Engineer: A glutamate stands on a helix at this site, near a hydrophobic patch. The target is a DUF2726 domain-containing protein from Gilliamella apicola, and the binder is an antibody Fv.

Target: MTKPEQILFDRLKKAYPQENYTIGYKVALNRLVKPKHPNNKKRFELSKKIGSKSIDFVITDLSSKLLFLIELDDNSHNNQNAQKRALQKNKILENAGLKLYRFNVKSMPTVDELKVLLQNKEKSISA

Starting design: VH: EVQLVESGGGLVQPGGSLRLSCAASGYTYGSEVANWVRQAPGKGLEWVGRILENVQIAQYSGKFKGRFTISADTSKNTAYLQMNSLRAEDTAVYYCARLDTYSDDWKLVWGQGTLVTVSS VL: DIQMTQSPSSLSASVGDRVTITCRSSQSLLIYEDEYLLEWYQQKPGKAPKLLIYKASSLESGVPSRFSGSGSGTDFTLTISSLQPEDFATYYCFQLYETPYTFGQGTKVEIK

Here is the predicted structure of the unmutated complex.
Amino acid sequence: MTKPEQILFDRLKKAYPQENYTIGYKVALNRLVKPKHPNNKKRFELSKKIGSKSIDFVITDLSSKLLFLIELDDNSHNNQNAQKRALQKNKILENAGLKLYRFNVKSMPTVDELKVLLQNKEKSISA
Amino acid sequence: EVQLVESGGGLVQPGGSLRLSCAASGYTYGSEVANWVRQAPGKGLEWVGRILENVQIAQYSGKFKGRFTISADTSKNTAYLQMNSLRAEDTAVYYCARLDTYSDDWKLVWGQGTLVTVSS
Amino acid sequence: DIQMTQSPSSLSASVGDRVTITCRSSQSLLIYEDEYLLEWYQQKPGKAPKLLIYKASSLESGVPSRFSGSGSGTDFTLTISSLQPEDFATYYCFQLYETPYTFGQGTKVEIK
């Protein structure tokens, strides 16, 4: 776990306490989505796109219901290939109906900002 | 390269309202964040607030007592600062500062600022 | 909230002098092993702040090499190795580790 991931993980534990939630770190994408298609060739092609990708953080409730996903980006290592891989991952998750939040290390969300992610309305927090 | 242009500053009476805009050219990827910073005449720099545009969550310095609202329109690459119930002490140059997600640099990009004068 | 204590508040120096400005944060700004979310800005009257140093020690493109940043943890330093007439300005440190983002109080550098 990198230092910025450790900071975000600690904030997530405060926002989503373990008595009510489970926080997964580097969860394999193939555990979250499965290819669905009647054609074997198309299912294999979808499985290859999923590959060995992982999601930085996965938040579930105590009944293992997936609530949302978080990816933490570092702009110092960002390039066109990294951007293309991020977009592909976003598309896979979107097509599976999973809620993905993507944050930058330079503007990491606070505990209070993380608490409101389950809300689907305009959000305003006093710092 | 990202460039920022603030606009919407001007002279306004106490109790009035003004909306500032921060338009960005040169697209940013993913976790786009817009900050507003101000500087009163002869004073230091003061952070006003930020918006995490991808989740539309805004955070503010507590000094503004809910008078200021930050929003963003990602389709226009523009962030806004709505200022209500303006006071003389809100007179300042207002700067926009945003993350440049296209570079491998870890830095904020700043606009030139727009002057807000609150006076009778 | 992270407090940023900048020192000195002002200084006078001659052209060619080595100038050192310090900034202390109330908590660590470490984001990676050697990377800190601290920036140094130069501001001249009537102008927008100009970024000099980011990540505590990385020199911004186009900034003269006489400027350098150093430090770790909570203690950071901006150094001007040989002060020039154009360096007459106010300097700010700025943390973007955690909201509310905070600036130091500023250091006004005056040339004798």

Analyst: That glutamate is E113, which forms a salt bridge with heavy R50. Numbering is sequential along each chain, and residues not marked heavy or light are the target's. Every structure and binding outcome here is computed, with nothing measured.

Engineer: What does heavy V33Y do in CDR-H1?

Analyst: It is predicted to bind far worse. Valine packs against S107, while the tyrosine variant has no reliable pose. The much larger side chain may not fit beside that loop.

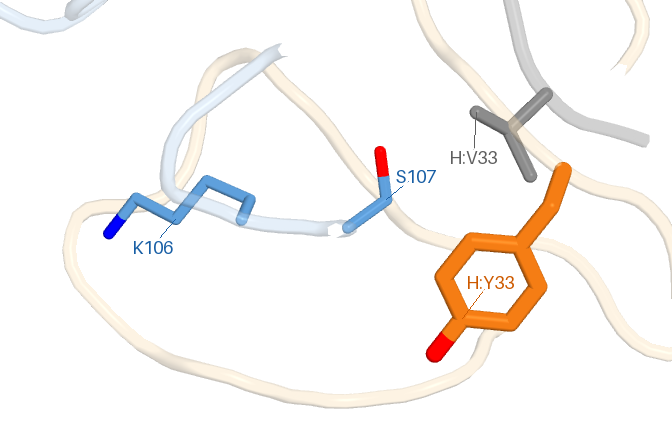
Heavy V33Y near K106 and S107, with the old side chain gray, the new one orange and target residues blue. The close-ups each come from a single predicted structure, whose polar contacts are dashed; the description keeps to bonds found in a majority of the models.

Engineer: And heavy A58H+S103L?

Analyst: Predicted binding is again far worse, without a dependable pose. Heavy A58 in CDR-H2 has no steady contact and heavy S103 in CDR-H3 only grazes N75. Both swaps add bulk, but the contacts don't identify a cause.

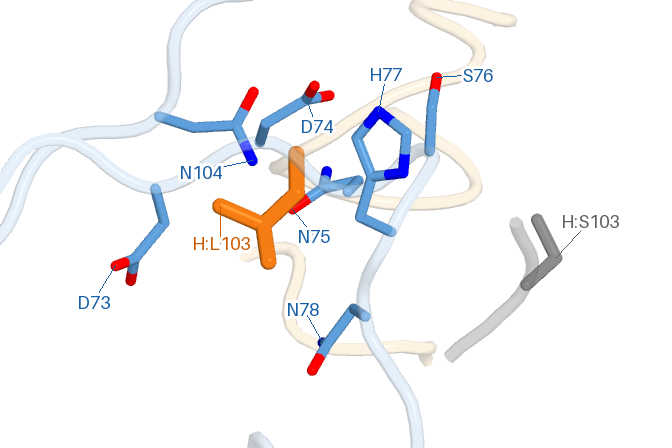
Heavy S103L near N75, S76 and H77, with the variant laid onto the earlier pose.

Engineer: What about heavy D104S+W106Y in CDR-H3?

Analyst: The prediction is about the same. Serine gives up aspartate's packing on S76. Tyrosine keeps tryptophan's contacts with K106 and trades D74 for N75 and N104, so this loop seems able to exchange polar partners.

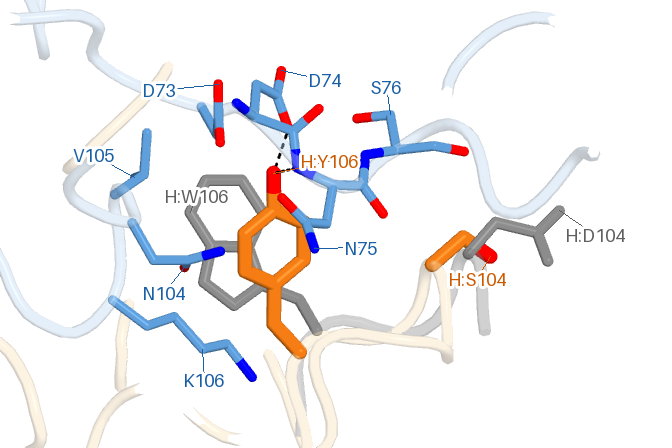
Heavy D104S+W106Y near D74, N75, S76 and K106.

Engineer: In CDR-L3, how does light L96V+P100Y fare?

Analyst: Predicted binding hardly moves. Valine loses leucine's faint touch on K106, and neither proline nor tyrosine steadily reaches the target, so little is at stake.

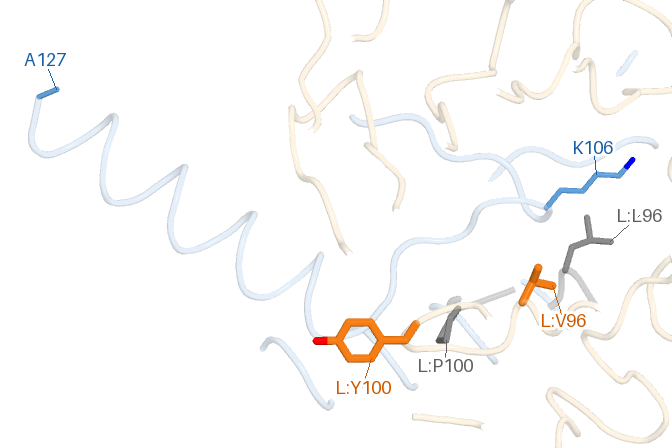
Light L96V+P100Y with K106 and A127.

Engineer: Heavy R50L + light Y32H?

Analyst: This variant is predicted to bind far worse and has no trustworthy pose. In CDR-H2, heavy R50 pairs with E113 and hydrogen-bonds to the S107 and M108 backbone, which leucine's side chain cannot do. Light Y32 in CDR-L1 contacts P4 and D74, though, so either swap could contribute.

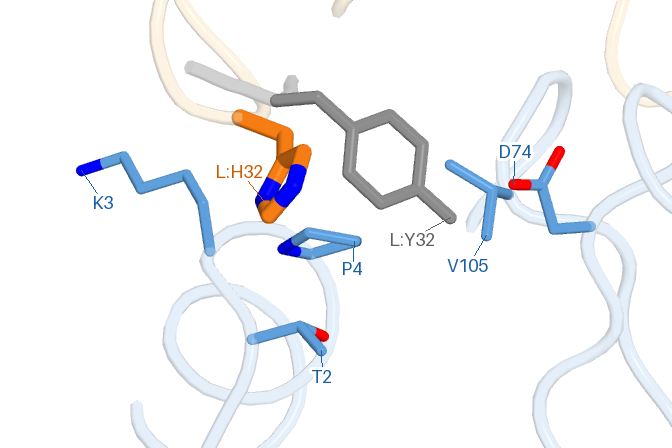
Light Y32H near P4 and D74, with the variant laid onto the earlier pose.

Engineer: How about heavy L99I + light Y32F?

Analyst: Far worse binding is predicted, with the pose uncertain. Heavy L99 in CDR-H3 packs on N104, and isoleucine branches closer to the backbone. Phenylalanine lacks the hydroxyl that bonds light Y32 to D74. Their effects can't be separated.

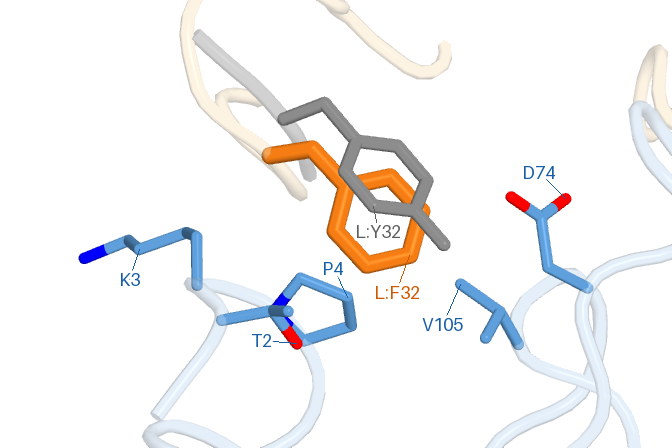
Light Y32F near P4 and D74, with the variant laid onto the earlier pose.

Engineer: And light Y32S alone?

Analyst: It is predicted to bind better and becomes the working design. Serine keeps P4 and lets go of D74, so that hydrogen bond is dispensable. Heavy I57 gains L117 and light L96 packs on K106, although several heavy-chain hydrogen bonds disappear. Removing the ring may let the Fv settle differently.

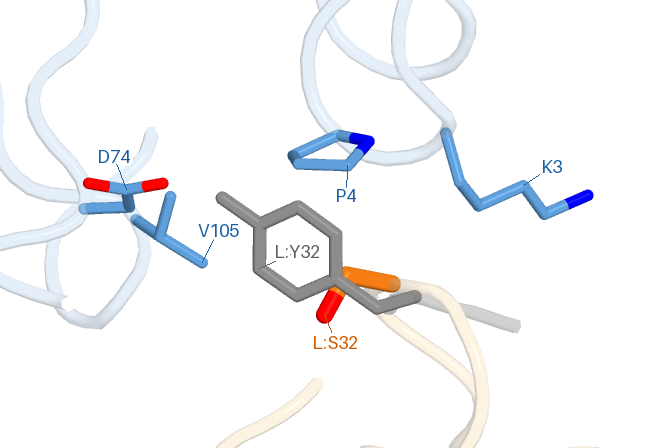
Light Y32S near P4 and D74.

Engineer: What comes of heavy Q59N+T101N?

Analyst: Predicted binding is better, and both swaps join the working design. The shorter amide at heavy 59 in CDR-H2 still packs on E113, while heavy N101 in CDR-H3 brushes N104 as well as N75. Backbone hydrogen bonds to K106 form from heavy D100, S103 and D105, and the one from heavy W106 goes. That rearrangement may help, but neither swap can be credited alone.

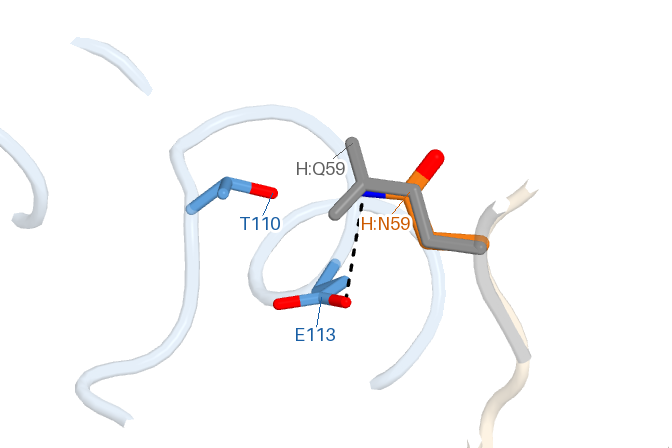
Heavy Q59N near T110 and E113.

Engineer: Does heavy Y102R change anything?

Analyst: It is predicted to bind about equally. Either side chain only skims N78, so the added charge apparently finds no partner. Heavy S103 loses its bond to K106 at no evident cost.

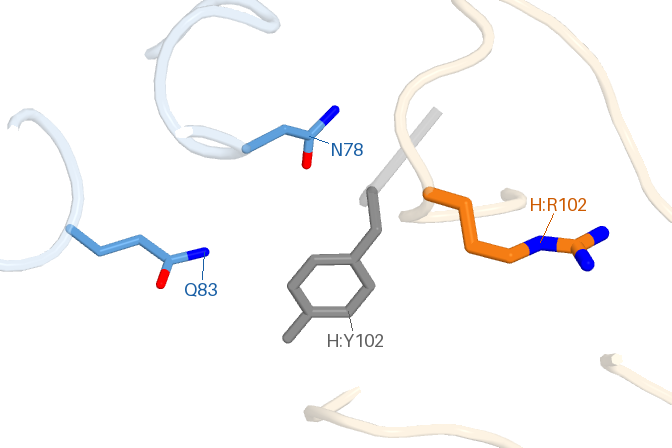
Heavy Y102R near N78 and Q83.

Engineer: And heavy N101S+Y102G?

Analyst: The prediction stays level. The smaller residues lose faint contacts with N75, N104 and N78, suggesting that these CDR-H3 side chains contribute little here.

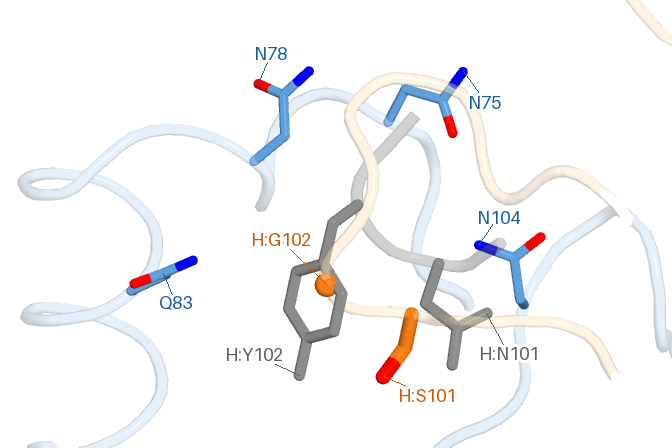
Heavy N101S+Y102G near N75, N78 and N104.

Engineer: What happens with heavy V33F + light S32D?

Analyst: The variant is predicted to bind worse. Phenylalanine still packs on S107 and aspartate on P4, but the pose shifts. Light D32 lies close to D74, and heavy E32 approaches D73. Like-charge repulsion, the bulky ring or both could be responsible.

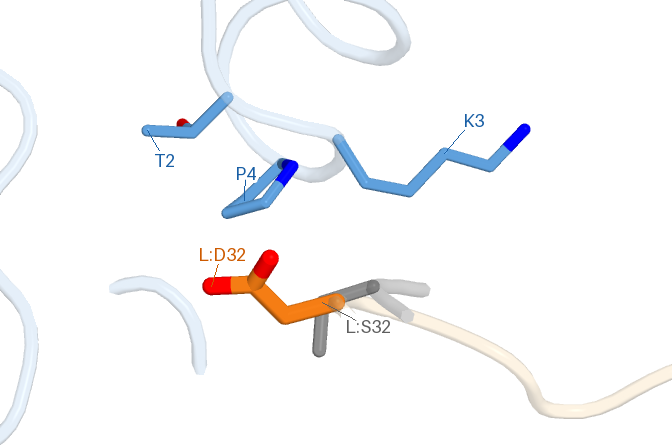
Light S32D near T2, K3 and P4.

Engineer: In CDR-H2, what about heavy V55S+I57V?

Analyst: Binding is predicted to be far worse. Heavy V55 covers Y101, F103 and L117, and heavy I57 covers E113, V116 and L117. Both replacements lose L117. A new backbone hydrogen bond from heavy S55 to N120 apparently can't offset the thinner hydrophobic packing.

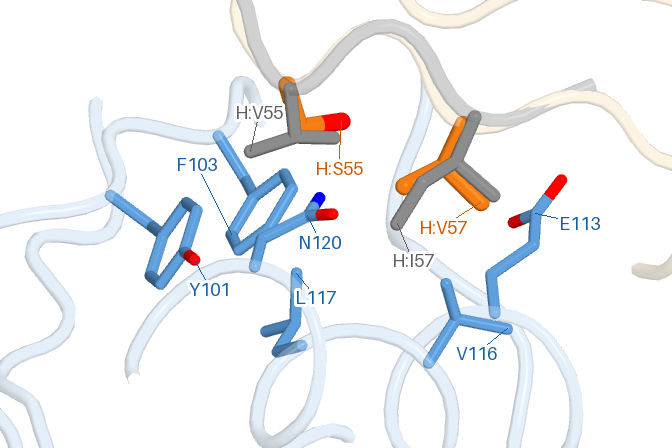
Heavy V55S+I57V near Y101, F103, V116 and L117.

Engineer: Heavy V33S+D104S?

Analyst: There is little predicted difference. Heavy S33 only grazes S107, where valine packs, and heavy S104 sheds marginal contacts with H77 and N78. Heavy 33 seems to tolerate shrinking more readily than an aromatic ring.

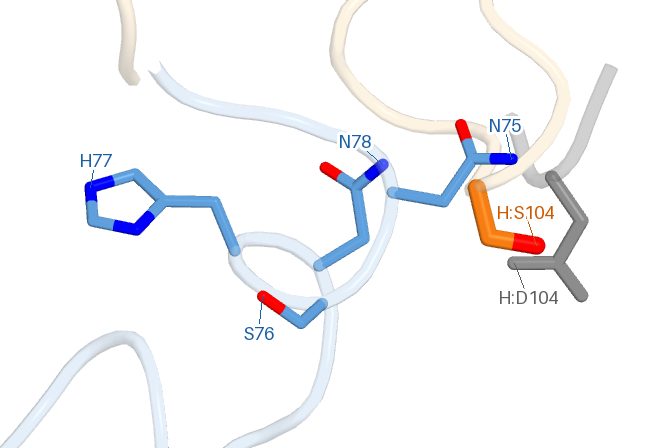
Heavy D104S near N75, H77 and N78.

Engineer: How does heavy Y29H+W106P compare?

Analyst: This pair is predicted to bind better and enters the working design. Neither residue at heavy 29 in CDR-H1 has a steady contact. Proline only brushes K106, where tryptophan packs on it and V105, and three backbone hydrogen bonds to K106 vanish. The contacts don't explain the gain, though proline might stiffen CDR-H3.

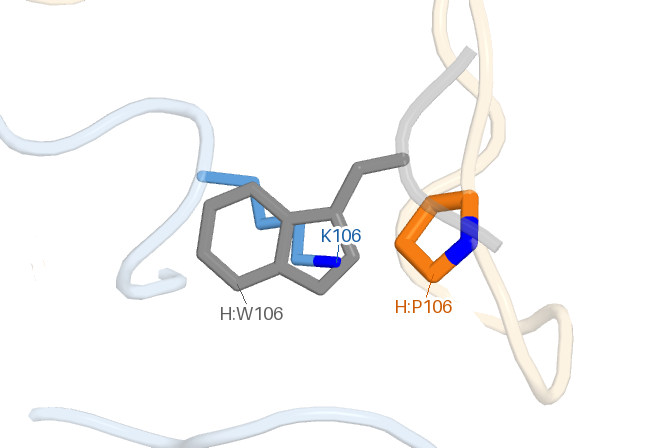
Heavy W106P near K106, with the old binder laid onto the new pose.

Engineer: And heavy V55L + light E35L?

Analyst: Far worse predicted binding results. Heavy L55 keeps valine's three partners, and light L35 in CDR-L1 just reaches V105, where glutamate has no steady contact. Light E98 loses its salt bridge with R11. That loss, or a poorer fit for leucine at heavy 55, may be the cost.

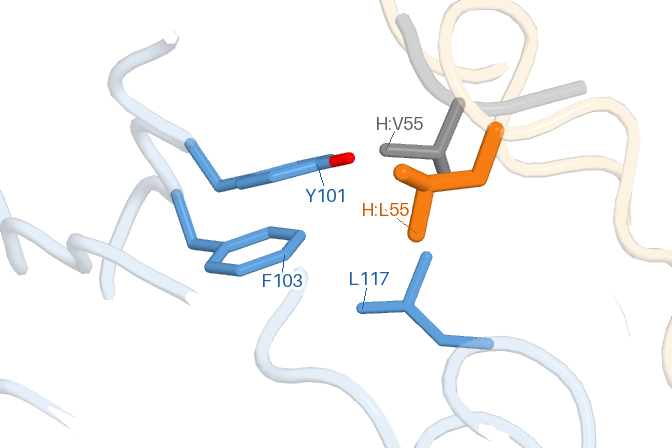
Heavy V55L near Y101, F103 and L117.

Engineer: What about heavy L52K + light I31L?

Analyst: It is predicted to bind far worse, and no convincing pose emerges. Heavy L52 in CDR-H2 packs on P109 and E113, and light I31 in CDR-L1 on V105. Lysine might pair with E113, but could also bury a charge beside heavy R50. The reshaped light side chain may matter too.

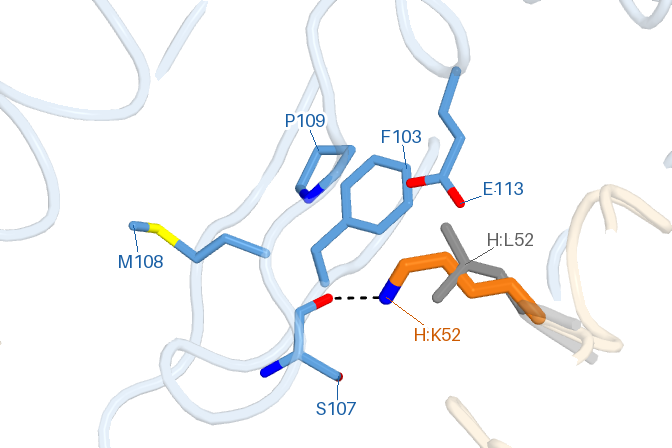
Heavy L52K near F103, P109 and E113.

Engineer: And heavy L52F+N101S?

Analyst: The prediction is for worse binding. Phenylalanine adds F103 and S107 to leucine's contacts, while serine trades N104 packing for a backbone hydrogen bond to N75. Heavy V55 loses F103 and light I31 loses V105. Since heavy N101S is tolerated in an earlier pair, the ring displacing its neighbor is the likelier cause.

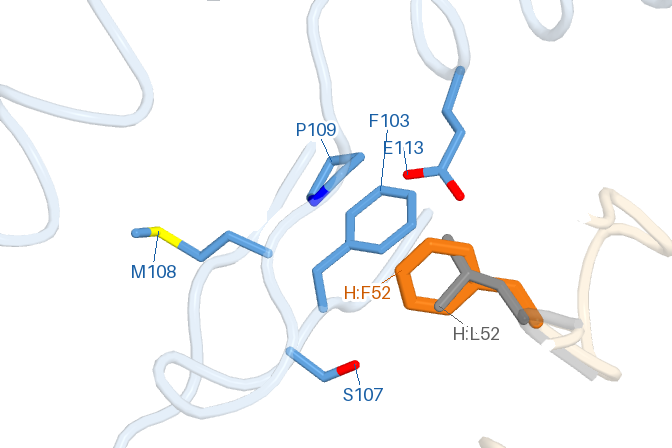
Heavy L52F near F103, S107, P109 and E113.

Engineer: Which design comes out best overall?

Analyst: The one carrying heavy Y29H+Q59N+T101N+W106P and light Y32S. It is predicted to bind far better than the start, with a confidently modelled interface.

Final design: VH: EVQLVESGGGLVQPGGSLRLSCAASGYTHGSEVANWVRQAPGKGLEWVGRILENVQIANYSGKFKGRFTISADTSKNTAYLQMNSLRAEDTAVYYCARLDNYSDDPKLVWGQGTLVTVSS VL: DIQMTQSPSSLSASVGDRVTITCRSSQSLLISEDEYLLEWYQQKPGKAPKLLIYKASSLESGVPSRFSGSGSGTDFTLTISSLQPEDFATYYCFQLYETPYTFGQGTKVEIK

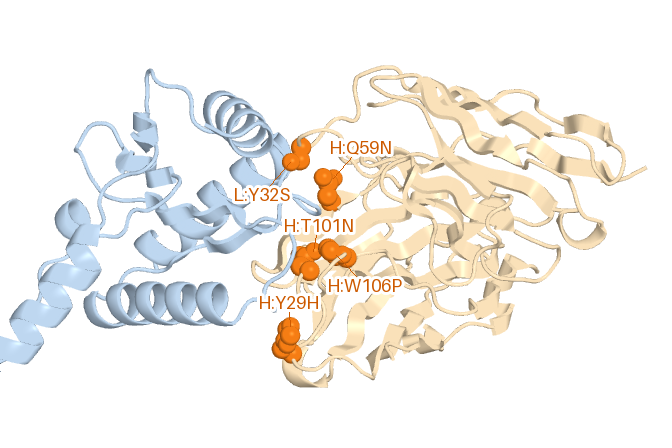
The whole final complex, with the target pale blue, the binder pale orange and side chains that differ from the start as orange spheres.

Engineer: So what does this target want from a binder?

Analyst: The predictions favor keeping CDR-H2 closely fitted. Medium aliphatic side chains at heavy L52, V55 and I57 cover P109, Y101, F103, V116 and L117. Heavy R50 supplies a positive charge for E113 and a hydrogen bond to the M108 backbone, heavy N54 bonds to the R102 backbone, and heavy N59 rests on E113. Heavy L99 packs on K106, light I31 on V105 and light Y97 on I7, while acidic light E98 pairs with R11. Support for most of these comes from contacts and paired swaps.

They also favor a small, uncharged residue at light 32 and accept proline at heavy 106, while heavy 101, 102 and 104 are forgiving. They argue against aromatic rings at heavy 33 or 52, lysine at heavy 52, an acid near D74, and uncovering L117. Extra contacts alone do not ensure better predicted binding.